# Nanobody substitutions against a DUF1871 family protein

How can a binder grip a surface where carboxylates sit beside hydrophobic side chains and exposed backbone? The DUF1871 family protein from Streptomyces globisporus poses this problem across its helices and loops. Every structure and binding outcome here is computed, and none has been tested experimentally.

Target: MRTGTGLTEKNLRRLLNEWDPIGVADDVPDEYDCMLAPLLGRLRRGADQAEIADFLRTELVEHFGLTPVPSQPEAMAGRLVALKAEDA

Starting nanobody: QVQLQESGGGLVQAGGSLRLSCAASGRTSNILSMGWFRQAPGTEREFVAAIVVEGGRTYYADSVKGRFTISIDKAKNTVYLQMNSLKPEDTAVYYCAARAMLEVFEKKEYWGQGTQVTVSS

Predicted structure:
């Protein structure tokens, strides 16, 4: 079994920074850290893709002020759910 | 597919001001953010400021907070850096950068050719 991927703070930060919905991760690599604890908690409790997407969309609109939302939170939610599945 | 052209650099006395401009052309509709970086001889390129195109959220390096202001004119696809209270240590080539979304998980970074700012003491 391969290790080194899975649901960790490090891996979650990496995915959020790759997603980088406002285009600042290279400059401000901790900009998305406000989402780490809420995402970890939701994923560990078994939240599905739709619930994760709703959380991400709410954060983009309310925290980051994005309207419209071009970064496809459904696609990012799918990656996050897949990351949790790698723990199994 | 994005071209960036900086202007506004030059020689200025310490305590003075300069305003840099960066005009973007080409496929600008997918740009997420624009920003400024600088590099002095013998140093690594360092972040100065960035602005998110949608919503106008701004970010600054600690070394320039309170002295520099980044802004954007979305109609002209142009970002500006107002540099006040300039110090000799601000001397550098200033580069404009743009971060564009090619795909949800694929970004592309575009750079200008740079403009020299020299602050004399």
């Amino acid at each position: 079994m391969r290790t080194g991927t899975g649901l960790t703070e490090k891996n979650l930060r990496r995915l959020l920074n790759e997603w980088d919905p406002i285009g600042v991760a290279d400059d401000v690599p901790d900009e998305y850290d406000c989402m780490l604890a809420p995402l970890l908690g939701r994923l560990r409790r078994g939240a599905d893709q739709a619930e994760i997407a709703d959380f991400l969309r709410t954060e983009l609109v309310e925290h980051f002020g994005l309207t419209p939302v071009p970064s496809q939170p459904e696609a990012m939610a799918g990656r996050l759910v897949a990351l949790k599945a790698e723990d199994a | 597919q994005v071209q960036l052209q900086e202007s506004g650099g030059g020689l200025v006395q310490a305590g003075g001001s300069l305003r840099l401009s960066c005009a973007a052309s080409g496929r600008t509709s997918n740009i997420l953010s624009m920003g400024w970086f600088r590099q002095a001889p013998g140093t690594e390129r360092e972040f100065v400021a960035a602005i998110v195109v949608e919503g106008g959220r701004t970010y600054y390096a600690d070394s320039v907070k309170g002295r520099f202001t980044i802004s954007i004119d979305k109609a002209k696809n142009t970002v500006y850096l107002q540099m006040n209270s300039l110090k000799p240590e601000d001397t550098a080539v200033y580069y404009c950068a743009a971060r564009a979304m090619l795909e949800v998980f694929e970004k592309k970074e575009y750079w200008g050719q740079g403009t020299q700012v020299t602050v004399s003491s």

Numbering is sequential along each chain, without an antibody numbering scheme. The nanobody's CDR1 meets target I22 and G23, CDR2 reaches target E31 and the stretch from H63 to T67, and CDR3 lies against the helices bearing target W19 and R79. Each mutant is compared with its parent, the best design so far.

## L32F and R99K

Relative to the parent, this mutant is predicted to bind worse. In CDR1, F32 keeps leucine's packing on target I22 and G23 and adds P21. In CDR3, K99 trades arginine's salt bridge with target D27 for one with D26 and hydrogen-bonds to the G23 backbone. Binder S33 loses its own bond to that backbone, and binder M101 and V104 lose some packing. These losses may outweigh the gains, but neither substitution can be singled out.

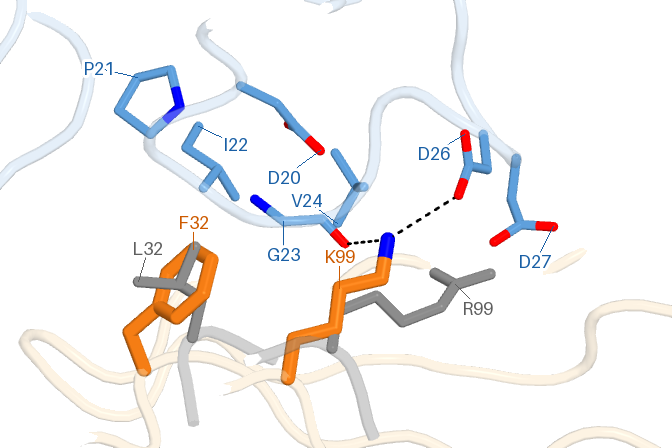
L32F and R99K near target P21, I22, G23, D26 and D27, with old side chains gray, new ones orange and target residues blue. Dashes in these pictures mark polar contacts in a single prediction; only those that persist from model to model count as bonds in the text.

## S33I and Y59K

This mutant is expected to bind far less avidly than the parent. The model cannot place it reliably. Isoleucine removes the CDR1 hydroxyl of S33, a residue that bonds to the target G23 backbone. Lysine removes the CDR2 ring that covers target V24 and V28 and hydrogen-bonds to E31. Either change could be responsible.

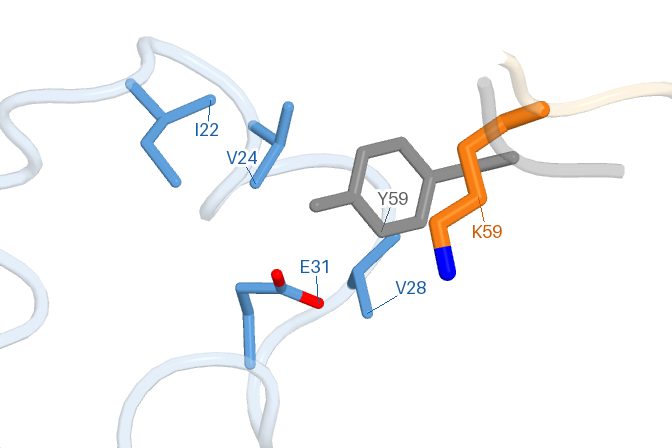
Y59K beside target V24, V28 and E31.

## E109D

For E109D, the predicted binding verdict is favorable. This CDR3 carboxylate sits near the like-charged target D26 both before and after, though the shorter side chain may ease the repulsion. Binder R99 leaves target D27 and gains a salt bridge with D20, framework F37 packs on D27, and binder E54 bonds to the target T67 backbone. The benefit may therefore be indirect. This mutant becomes the parent.

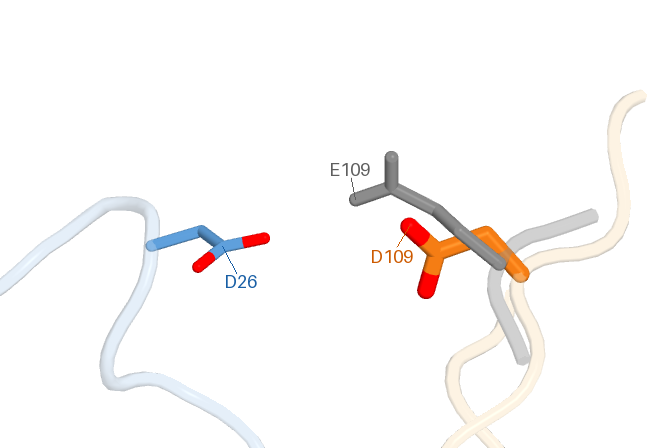
E109D beside target D26.

## L32K and F105D

Compared with its parent, this mutant is predicted to bind far worse. No dependable pose emerges. Binder L32 normally rests on target I22 and G23, while F105 in CDR3 lies against target E18, W19, A75, M76 and R79. Both substitutions put charge where a hydrophobic side chain packs, a plausible cost that cannot be divided between them.

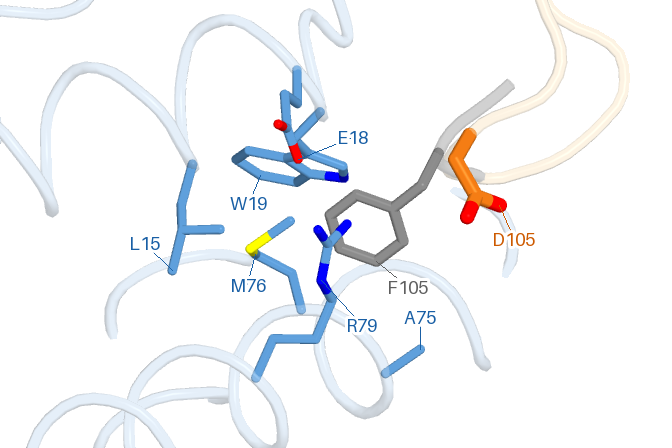
F105D among target E18, W19, A75, M76 and R79.

## Y59S

The Y59S mutant is expected to bind much less avidly than the parent. Its position on the target is uncertain. Serine retains a hydroxyl but presumably can neither reach target E31 nor cover V24 and V28. This single substitution shows that the tyrosine matters, and suggests that its loss could also explain the result for S33I with Y59K.

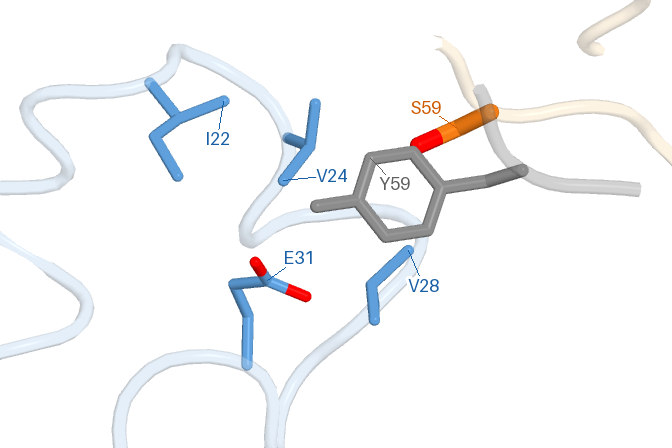
Y59S beside target V24, V28 and E31.

## V52I

For V52I, the computed verdict on binding is unfavorable. Valine and isoleucine at this CDR2 position both pack on target I22, so the contacts do not explain the decline. The extra carbon may crowd a tight space.

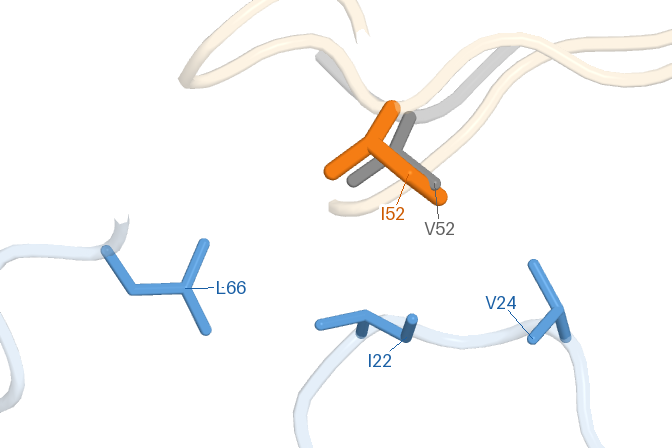
V52I near target I22, V24 and L66.

## S33T and R57K

This pair is predicted to bind worse than the parent. The hydrogen bond from binder position 33 moves from the target G23 backbone to that of I22. In CDR2, K57 preserves the salt bridge with target E31 but loses arginine's bond to the H63 backbone and its packing on F64. Charge alone may be insufficient here, although S33T could also contribute.

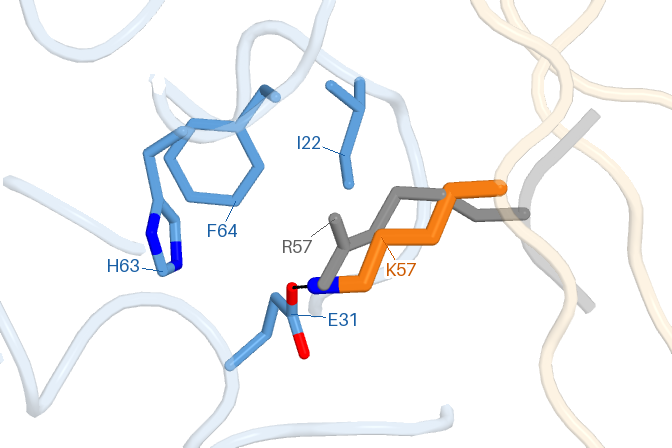
R57K near target E31, H63 and F64.

## S33R and R57Y

This mutant is expected to bind about as well as the parent. Binder R33 keeps the target G23 backbone bond and adds a salt bridge with D27. Binder Y57 gives up the E31 salt bridge but retains the H63 bond and F64 packing that lysine loses. A gain may offset a loss, or both substitutions may be neutral. The parent stays.

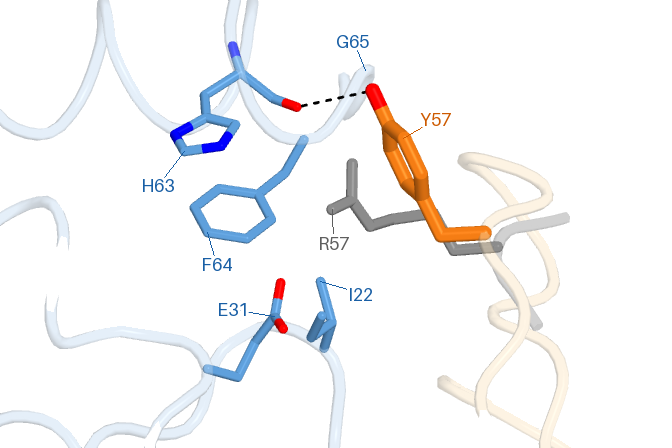
R57Y near target E31, H63 and F64.

## S33G and F105L

The predicted verdict for this pair is strongly unfavorable. The complex has no trustworthy pose. Glycine deletes the binder side chain beside target G23, while leucine replaces the flat ring against target W19 and M76 with a smaller, branched group. Leucine may fill that surface poorly, but its effect is not separated from glycine's.

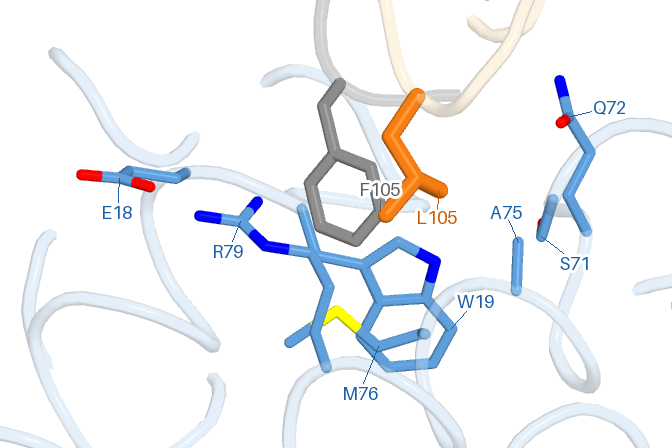
F105L among target W19, A75, M76 and R79.

## R99K and E106K

Relative to the parent, this mutant is predicted to bind better. Binder K99 keeps the salt bridge with target D26 and packing on G23, while giving up arginine's bridge with D20. Position 106, also in CDR3, makes no persistent target contact with either side chain. Replacing its negative charge with a positive one may suit the acidic site at a distance. Since R99K also appears in the poorer mutant with L32F, its own value is unresolved. Both lysines are carried forward.

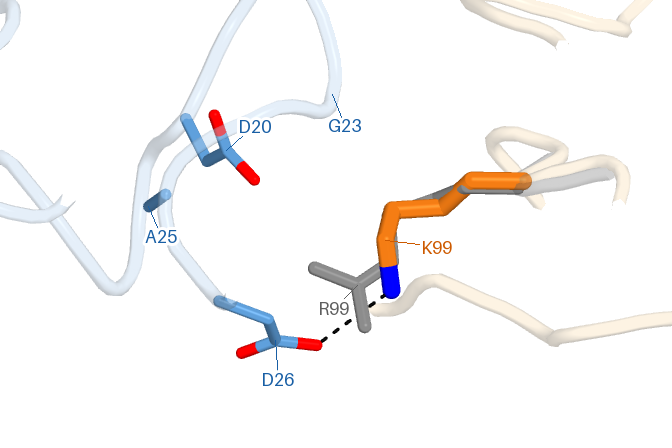
R99K near target D20, G23 and D26.

## V52G

The V52G mutant is expected to bind more avidly than the parent. Glycine all but abandons valine's contact with target I22, yet binder E54 gains packing on target T67 and binder M101 on target Q72. Together with V52I, this suggests that less bulk, or more backbone freedom, lets neighboring residues settle better. This mutant becomes the parent.

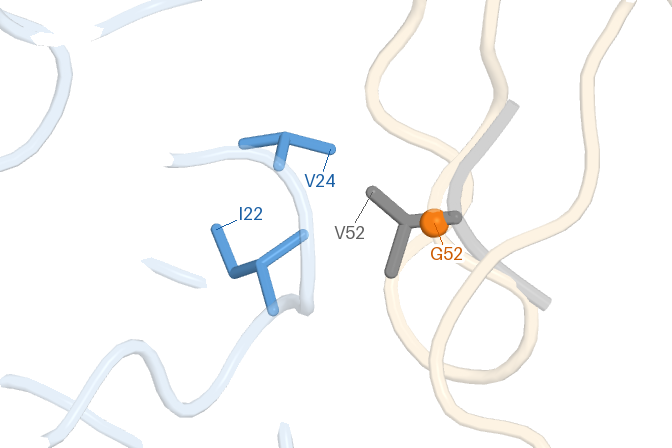
V52G beside target I22 and V24.

## E54L

For E54L, the modelled binding verdict is unfavorable. This CDR2 glutamate packs on target L66 and T67 and hydrogen-bonds to both the backbone and side chain of T67. Leucine cannot make those side-chain bonds and touches target P70 instead. Binder L32 and M101 also lose packing, so the polar contact may help position the wider interface.

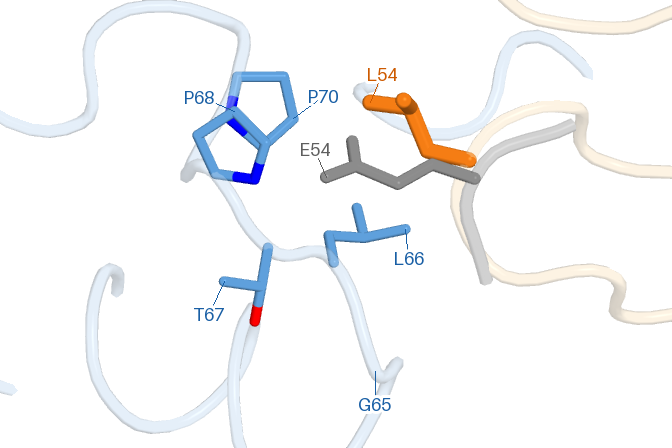
E54L near target L66, T67 and P70.

## L32I

L32I is predicted to bind about the same as the parent. Isoleucine packs on target I22 and G23 just as leucine does, suggesting that this spot accepts either branching pattern in an aliphatic side chain of this size. Leucine is retained.

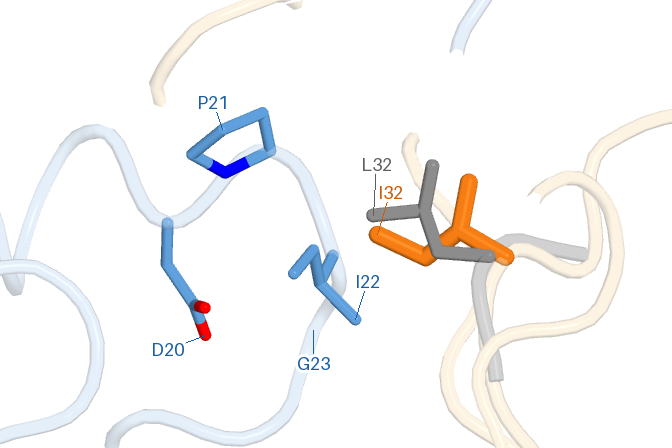
L32I beside target I22 and G23.

## F105Y

The F105Y mutant is expected to bind less avidly than the parent. Tyrosine still packs on target W19 and R79 but loses E18, A75 and M76, and binder M101 leaves target Q72. The added hydroxyl may be awkward to bury, displacing the ring from its largely hydrophobic seat.

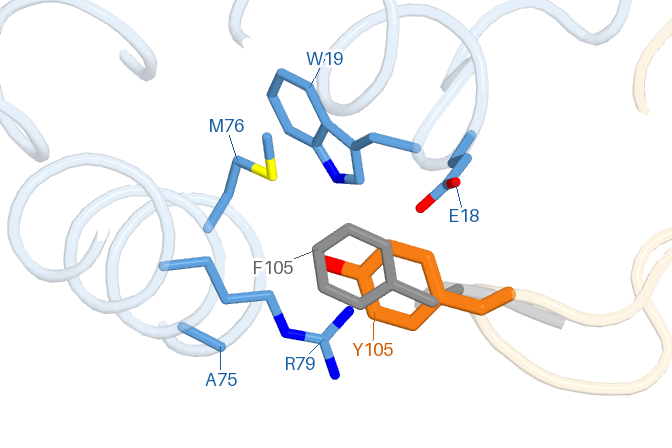
F105Y among target W19, A75, M76 and R79.

## S33F

For S33F, the predicted verdict is strongly unfavorable. No reliable placement is found. Serine packs against target G23 and bonds to its backbone, whereas a phenyl ring offers no hydrogen-bond donor. Size alone seems an unlikely explanation, since arginine is accommodated alongside R57Y. Rigid, nonpolar bulk is the more plausible problem.

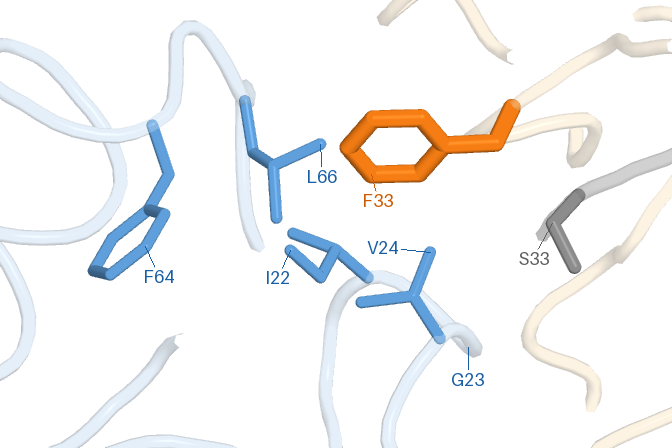
S33F near target I22, G23 and V24.

## F105E

Relative to the parent, F105E is predicted to bind worse. Glutamate only grazes target R79 and loses the ring's packing on E18, W19, A75 and M76. Binder L32 and M101 lose contacts too. An opposite charge near R79 apparently cannot replace the hydrophobic fit.

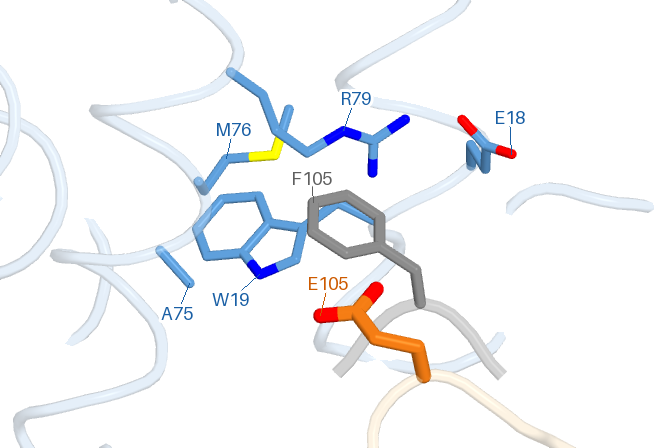
F105E among target W19, A75, M76 and R79.

## What this target wants from a binder

The best design carries V52G, R99K, E106K and E109D. It is predicted to bind far better than the starting nanobody, with a confidently modelled interface.

Final nanobody: QVQLQESGGGLVQAGGSLRLSCAASGRTSNILSMGWFRQAPGTEREFVAAIGVEGGRTYYADSVKGRFTISIDKAKNTVYLQMNSLKPEDTAVYYCAAKAMLEVFKKKDYWGQGTQVTVSS

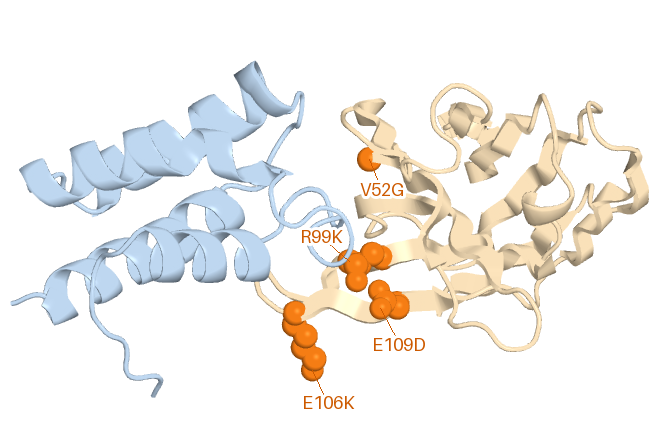
The final complex, with the target pale blue, the binder pale orange and side chains that differ from the start as orange spheres.

The predictions favor aromatic anchors on the binder: tyrosine at 59, covering target V24 and V28 while bonding to E31, and phenylalanine at 105, against target W19, A75, M76 and R79. Around them, they favor binder residues that hydrogen-bond to target backbone: serine at 33 for G23, glutamate at 54 for T67 and arginine at 57 for H63. Arginine at 33 with tyrosine at 57 is a comparable alternative.

Binder position 32 suits leucine or isoleucine, and position 52 does best with glycine. Near the target's acidic loop, the models prefer aspartate to glutamate at binder position 109 and support lysines at 99 and 106 as a pair. They argue against added bulk at 52, a phenyl ring at 33, leucine at 54, loss of the ring at 59, and a hydroxyl or carboxylate at 105.